Side-chain changes in a nanobody against a pyridoxamine 5'-phosphate oxidase domain protein

The target is a pyridoxamine 5'-phosphate oxidase N-terminal domain-containing protein from the Terrabacteria group: MSDCDPVAEIGPFSDSGADVIPWPIALRELEQARLFWLSTVRPDGRPHVTPLLAVWTGGALYFATGDQERKARNLRTNDHCVMTTGTNVLDGIDITIEGRAELVCDPAERSTTADAYESKYGDLLTSSDGTWYGLGDAIRSGKVLLYRIDPEVGFAFGKGETYSQIRYRFQR

The starting binder is a 116-residue nanobody: QLQLVESGGGLVQAGGSLRLSCTASGSTALIGWFRQGPGKEREFVAYILQLMGITYYADSVKGRFTISRDNAKNTLYLQMNSLKSEDTAVYYCAAKTFTNTKKNVWGKGTRVTVSS

Here is the predicted structure of the unmutated complex.
């Protein structure tokens, strides 16, 4: 099945004359961003937000976590979540991706995702004077939980000379 | 500028236990232990990666060693139980900072000798 971009809609708070940020531009930001914040909901409804490392591959966002972490506990009772990344300055593009987190059990999907993590974050674990093994292997072996977020709705906030708000609506 | 100081090494009989400590002078993105046995290459032992919420162990030590951290003292621990002669090595604390992820910072090492 061919990969279809989501439908992008410019929002009403955008500057007059602002252009839509095409999905490929927002996608490049997601692929390049090194740090993300994951929002989950506790059983009592209180939000929880934590920074983490994430990869985009196969049309979805992925993250890994230990099974006793608050985010993992929250997702067992409420699979709705939001993944956010941004510049933390008044310039550039901030992105939110809303969806449901689903546990990845398939070994091939774990292996593909582990490869993506090693490609994106390998420099964190690799050094000329000693290699820290384990991130890809932990994902492949199932020693950590791996979640996939299938995006449902996304937003991009373009900041700088012009301001734009873009909504992306994802289809299956 | 980050400095790592290990302690706790010594001589211990097989089956025994030993706890290593590493005090860090500053913030770390990744911190853990390597070891180098006689005539061997330096090898990974265990680490803590906070941003992923994980600890990870080399297969040779899993189930016997436990890594932990006391944030108030900025100190990393390695609890080594059920020690074997193969665990004899110089144990190095190592870390990466957020400002330089391309190179490890190393402690001077602490020697552990496991006698049979």
């Amino acid at each position: 099945m061919s990969d279809c971009d989501p439908v992008a809609e410019i929002g009403p708070f955008s500057d007059s004359g602002a252009d839509v940020i095409p999905w490929p531009i927002a996608l490049r930001e997601l692929e390049q961003a090194r740090l993300f914040w994951l929002s989950t909901v506790r059983p009592d409804g209180r939000p929880h937000v934590t920074p983490l490392l994430a990869v985009w591959t196969g049309g979805a966002l992925y993250f890994a976590t230990g099974d006793q972490e608050r985010k993992a506990r929250n997702l067992r009772t409420n699979d709705h979540c939001v993944m956010t990344t941004g510049t933390n300055v008044l310039d550039g593009i901030d992105i939110t991706i809303e969806g449901r987190a689903e546990l990845v059990c398939d070994p091939a999907e774990r292996s593909t995702t582990a490869d993506a993590y090693e490609s994106k974050y390998g420099d964190l674990l690799t050094s000329s004077d000693g290699t820290w093994y384990g991130l890809g292997d932990a994902i492949r072996s199932g020693k950590v939980l791996l979640y996939r977020i299938d995006p449902e709705v996304g937003f991009a906030f373009g900041k700088g000379e012009t301001y734009s708000q873009i909504r992306y609506r994802f289809q299956r | 500028q980050l400095q790592l100081v290990e302690s706790g090494g010594g001589l211990v009989q097989a089956g025994g236990s030993l706890r290593l400590s590493c005090t860090a002078s500053g913030s770390t993105a990744l911190i853990g232990w390597f070891r180098q046995g006689p005539g061997k290459e330096r090898e990974f032992v265990a680490y803590i990666l906070q941003l992923m919420g994980i600890t990870y162990y080399a297969d040779s030590v899993k189930g016997r060693f436990t890594i932990s951290r006391d944030n108030a003292k900025n100190t990393l621990y390695l609890q080594m139980n059920s020690l074997k002669s193969e665990d004899t090595a110089v144990y190095y604390c190592a870390a990466k900072t957020f400002t330089n992820t391309k190179k490890n910072v190393w402690g001077k090492g602490t020697r552990v000798t496991v006698s049979s």

The site centres on a target loop running from T126 to G134, which offers the rings of W132 and Y133 among polar groups. Helical residues L124, L135 and A138 flank it, and target L35, P51 and L53 form a hydrophobic patch. Numbering is sequential along each chain and follows no antibody scheme. All structures and outcomes here are computed predictions, not laboratory measurements.

Each step changes binder residues in the baseline, the best design so far.

Step 1. Binder G32 grazes target W132, M52 rests against L53, A64, Y117 and L135, and I54 meets V144. What do G32F, M52V and I54L do?

Result: Predicted affinity is lower, and the binder cannot be placed reliably. A ring replacing glycine may crowd W132, but no change is isolated.

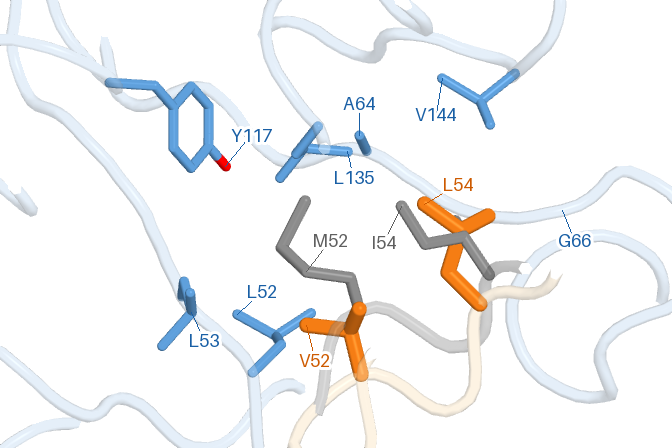
M52V and I54L near target L53, Y117 and V144, with old side chains gray, new ones orange and target residues blue. Each close-up shows one of several predicted models, with close polar atoms joined by dashes; a bond that most other predictions lack is treated as absent in the text.

Step 2. Binder K96 touches target L124 and hydrogen-bonds to S127 and the backbone of D123, L124 and T126, while binder L30 and I54 meet W132 and V144 respectively. How do L30K, I54M and K96Y fare?

Result: The set is predicted to be strongly deleterious, with no dependable pose. Losing the lysine's bonds is one plausible cause.

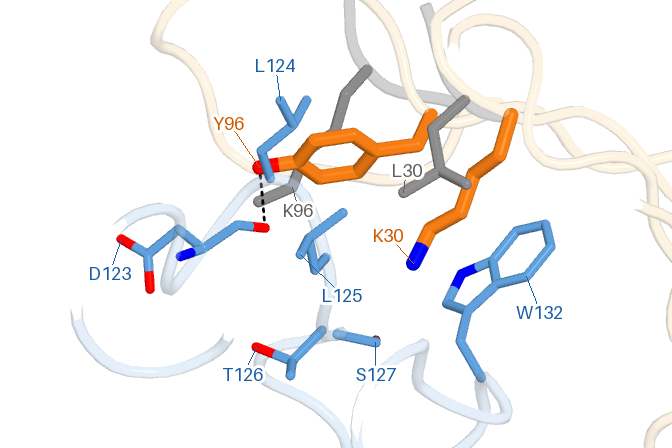
K96Y and L30K beside target L124, T126 and W132.

Step 3. Binder Y47 lies against target W132 and Y133 and hydrogen-bonds to the backbone of Y133 and L135. What follows from Y47V?

Result: The change is predicted to be about neutral, and the baseline keeps tyrosine. Valine retains only the W132 contact, but binder F44 now reaches that ring too, perhaps compensating.

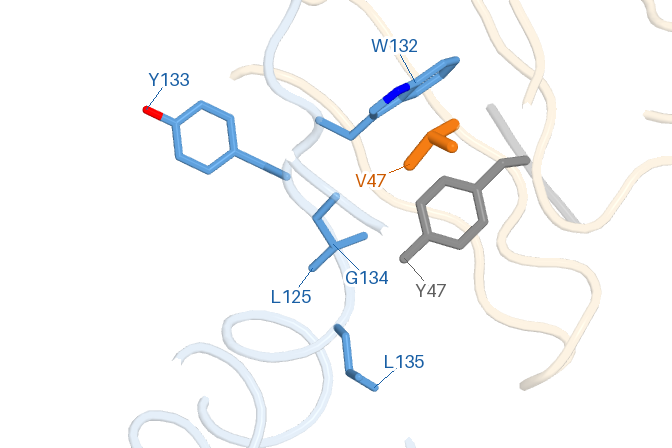
Y47V with target W132, Y133 and L135.

Step 4. Binder G53 skims target G66 and E69, A94 contacts W132, and K96 bonds to the backbone around L124. What happens with G53K, A94L and K96F?

Result: Predicted affinity is far lower, and the complex is uncertain. Phenylalanine cannot supply lysine's hydrogen bonds, and the other two side chains may lack room.

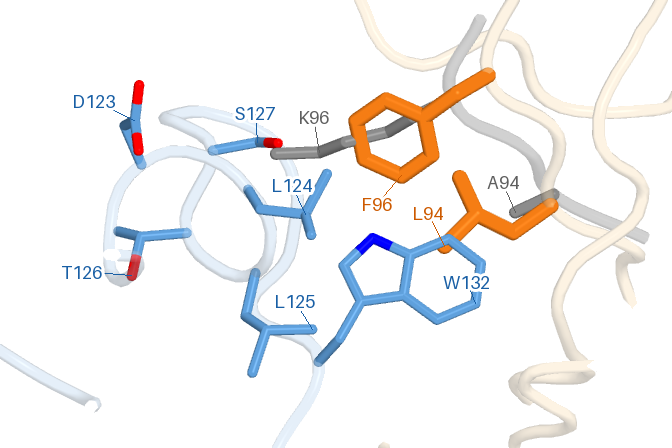
K96F and A94L, overlaid on the earlier pose, near target L124 and W132.

Step 5. Binder A29 has no lasting contact, L30 leans on target W132, and A95 only brushes that ring. What comes of A29I, L30I and A95K?

Result: Predicted affinity is higher, and all three enter the baseline. I29 reaches target L124, I30 keeps W132, and K95 remains marginal. The added hydrophobic contact may explain the gain, though the changes are not tested separately.

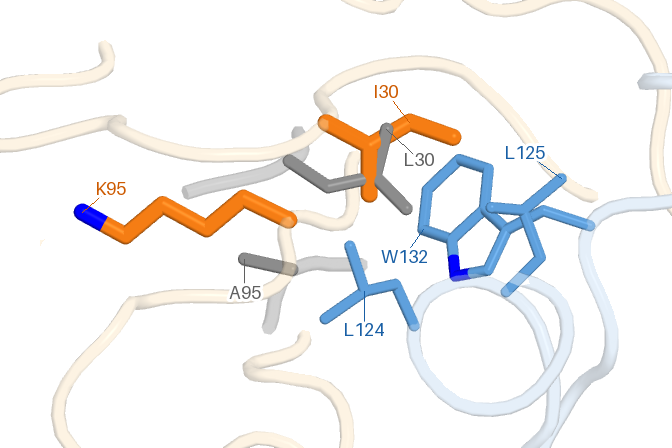
L30I and A95K beside target L124, L125 and W132.

Step 6. Binder K96 now touches target L124 and bonds to the backbone of L124 and T126. What does K96H do?

Result: It is predicted to be deleterious. Histidine scarcely reaches either residue, and binder F98 replaces T101 against target L124. Lysine's long chain and terminal amine probably suit these backbone oxygens better than a short ring.

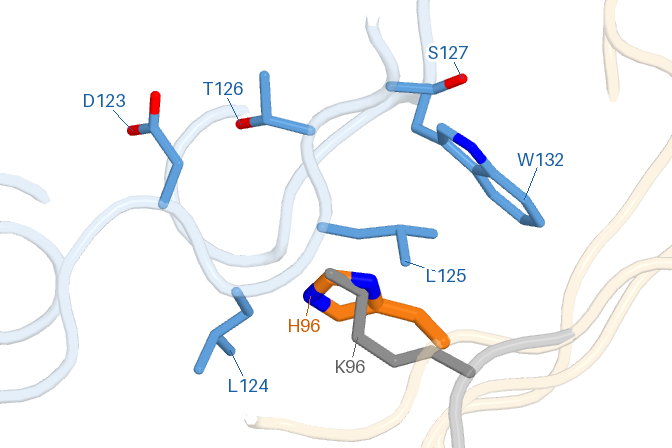
K96H near target L124, T126 and S127.

Step 7. Binder Y47 contacts target W132 and Y133 and bonds to nearby backbone, L51 meets L53, and Y56 covers Y133, G134, D137 and A138, hydrogen-bonding to D137. What about Y47F, L51A and Y56H?

Result: Predicted affinity is lower. F47 keeps only W132, now shared with binder F44, H56 keeps only G134, and A51 hardly reaches the hydrophobic patch. Thinner packing at any of these positions could be responsible.

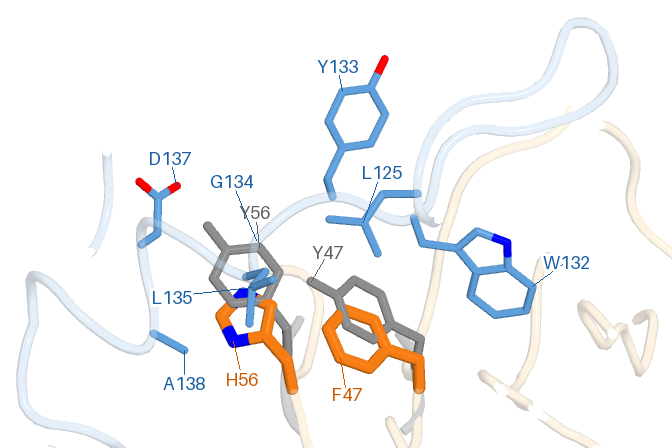
Y47F and Y56H with target W132, Y133, G134 and D137.

Step 8. Binder L51 sits against target L53. How does L51H fare alone?

Result: This change is predicted to be strongly deleterious. Histidine loses L53 and only grazes target P51 and L52, suggesting that a polar ring fits this nonpolar surface poorly.

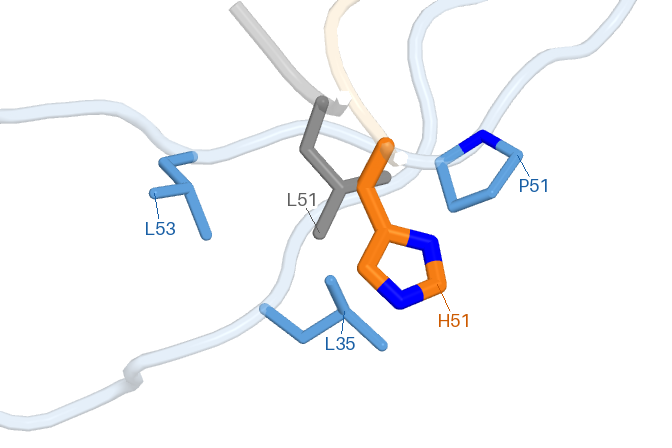
L51H beside target L35, P51 and L53.

Step 9. Binder Y56 spans target Y133, G134, D137 and A138, with a hydrogen bond to D137. What is the effect of Y56P?

Result: Predicted affinity is far higher, and proline joins the baseline. It touches just G134 and A138, but binder Y47 gains target L125 and a bond to the W132 backbone, while binder I54 gains L135. A compact, rigid residue may let its neighbours settle closer.

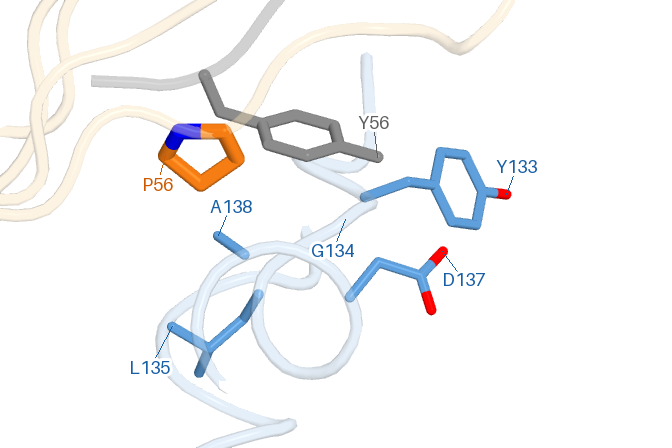
Y56P near target G134, D137 and A138.

Step 10. Binder K96 lies along target L124, bonding to S127 and the backbone of L124 and T126. What does K96W bring?

Result: Predicted affinity is much lower, with no trustworthy placement. The bulky indole probably cannot reproduce lysine's bonds.

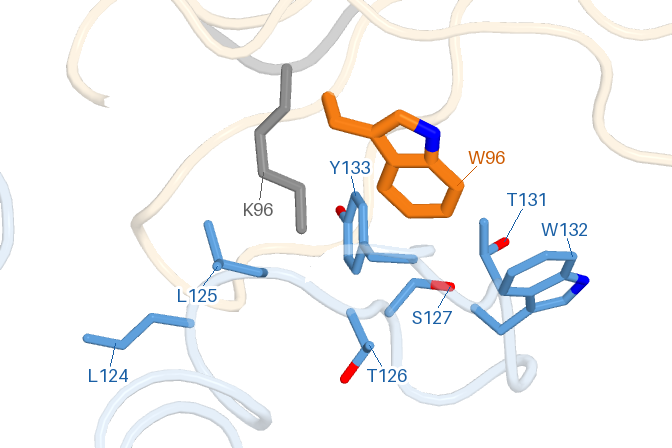
K96W with target L124, T126, S127 and W132.

Step 11. Binder L51 lines target P51, L52 and L53, K96 holds the same bonds, and N104 hydrogen-bonds to S127, D129, W132 and the G130 backbone. How do L51I, K96E and N104D fare?

Result: Together they are predicted to be strongly deleterious, and the pose is unresolved. The new carboxylates would face backbone oxygens and acidic D129, so repulsion is a reasonable guess.

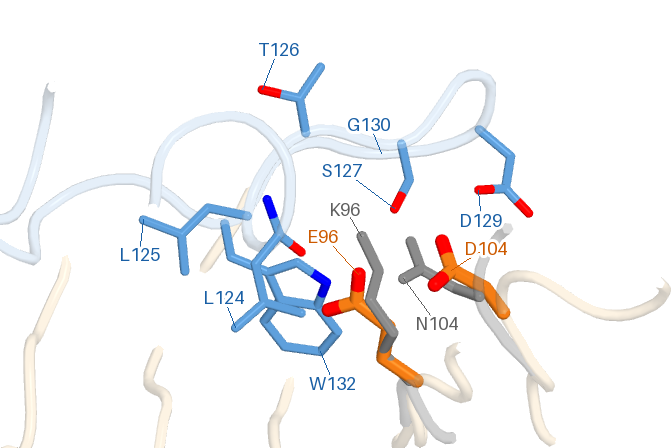
K96E and N104D, overlaid on the earlier pose, near target T126, S127 and D129.

Step 12. Only faint contacts link binder G32 to target W132, L49 to L53 and L135, and K103 to S127, S128 and D129. What follows from G32T, L49G and K103Y?

Result: Predicted affinity falls sharply, and no reliable complex emerges. The slight original contacts do not explain this.

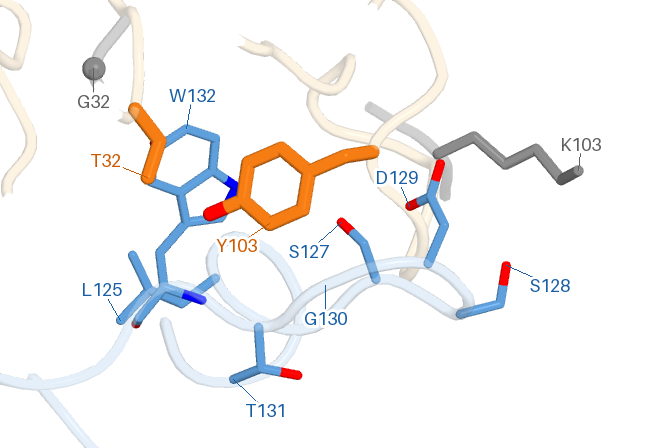
K103Y and G32T, overlaid on the earlier pose, near target S128, D129 and W132.

Step 13. Binder I29 rests on target L124. What happens with I29R?

Result: Predicted affinity is far lower. Arginine keeps the contact and bonds to the L124 backbone, but binder K96 loses its own bond there while gaining contact with W132. Binder Y47 also loses its W132 backbone bond, and L51 leaves target P51. Arginine may compete with the lysine and unsettle the wider interface.

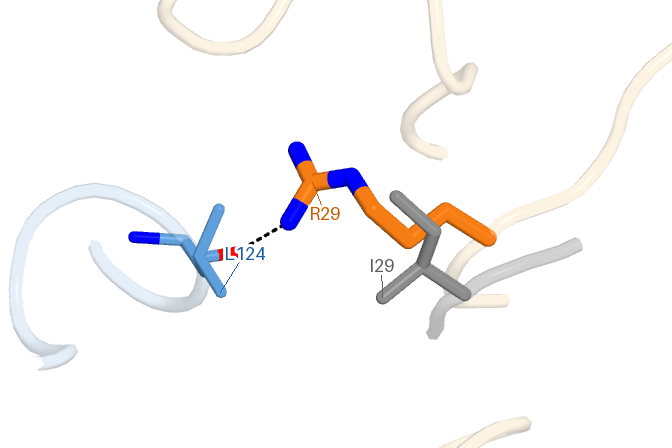
I29R beside target L124.

Step 14. Binder Y47 engages target L125, W132 and Y133, K102 shares a backbone bond with S128, and N104 bonds across the loop around D129. What do Y47L, K102H and N104H do?

Result: The combination is predicted to be strongly deleterious, and the binder shifts. L47 still meets W132 and Y133 without bonding, H102 loses the S128 bond, and H104 bonds only to W132. Despite some new packing elsewhere, binder L51 leaves target L53. The depleted hydrogen-bond network is a likely cause.

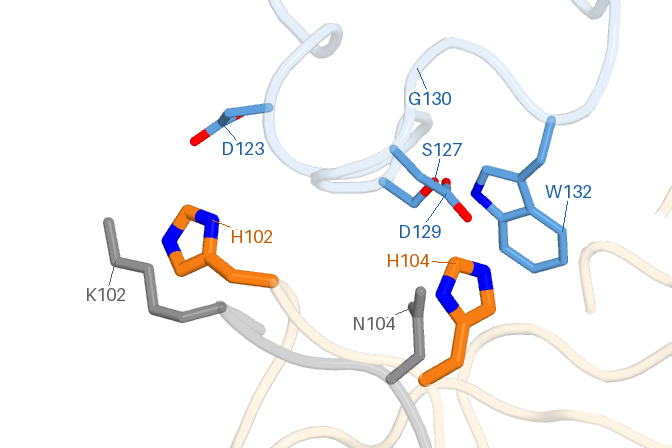
N104H and K102H with target S127, D129 and W132.

Step 15. Binder Q50 has no stable partner, M52 contacts target L53, Y117, L135 and I139, and K95 skims W132. What comes of Q50E, M52A and K95A?

Result: The set is predicted to be beneficial and becomes the baseline. E50 stays unengaged, A95 is marginal, and A52 keeps only L53. Binder I54 trades target V144 for A64, and N104 loses its S127 bond and its backbone bond to D129. The contacts do not readily explain the gain, though alanine at 52 may relieve crowding.

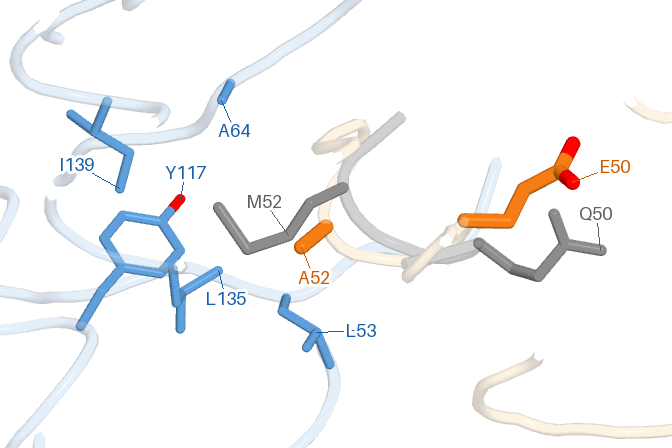
M52A and Q50E with target L53, A64, Y117 and L135.

Step 16. Binder Y47 still engages target L125, W132 and Y133, L51 covers L35, P51 and L53, and G53 lies loosely by A64 to G66. How do Y47T, L51S and G53S fare?

Result: Predicted affinity is much lower, and the binder's position is uncertain. Small polar side chains at 47 and 51 probably sacrifice hydrophobic packing.

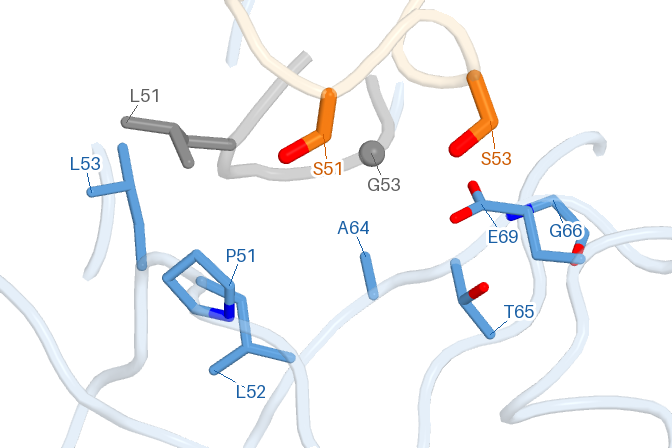
L51S and G53S, overlaid on the earlier pose, near target P51, L53 and G66.

Step 17. Binder L51 covers the hydrophobic patch and shares a backbone bond with target L53, A52 touches L53, and A95 brushes W132. What about L51I, A52Y and A95K?

Result: These changes are predicted to be strongly deleterious. Y52 takes over the patch, I51 keeps only P51 and loses the backbone bond, and K95 stays marginal. Tyrosine may displace its neighbour, at a cost that bonds regained by binder K102 and N104 do not offset.

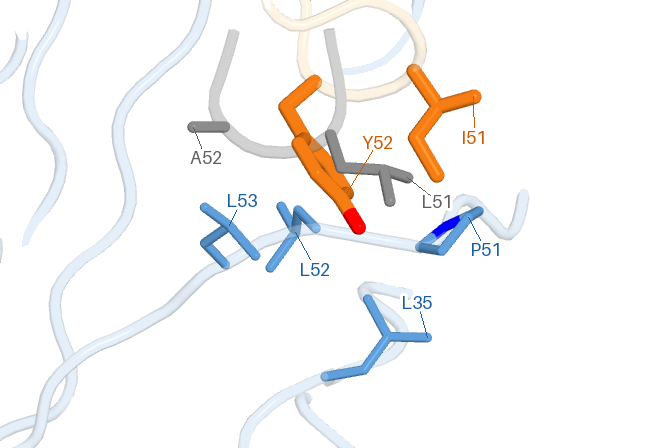
A52Y and L51I beside target L35, P51, L52 and L53.

The best design comes from step 15 and carries A29I, L30I, Q50E, M52A and Y56P, with a confidently modelled interface and far higher predicted affinity than the start: QLQLVESGGGLVQAGGSLRLSCTASGSTIIIGWFRQGPGKEREFVAYILELAGITPYADSVKGRFTISRDNAKNTLYLQMNSLKSEDTAVYYCAAKTFTNTKKNVWGKGTRVTVSS

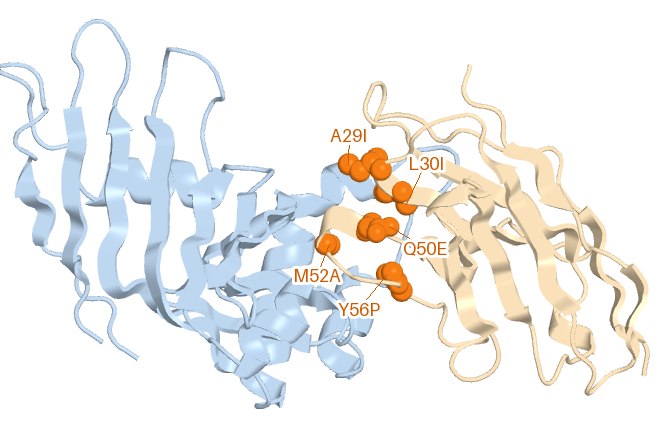
The final complex, with the target pale blue, the binder pale orange and side chains that differ from the start as orange spheres.

The predictions favor a binder that surrounds target W132 with nonpolar and aromatic side chains, here I30, F34, Y47 and A94, while N104 and W106 hydrogen-bond to target D129. Single changes support lysine at binder position 96 for the backbone around L124, leucine at 51 for the hydrophobic patch, isoleucine over arginine at 29, and proline over tyrosine at 56. Position 47 tolerates valine, while alanine at 52 is supported only in combination.

They disfavor rings at 96, histidine at 51 and arginine at 29. On the weaker evidence of combined changes, they also discourage enlarging G32 or G53, putting tyrosine at 52, or replacing the neutral amide of N104.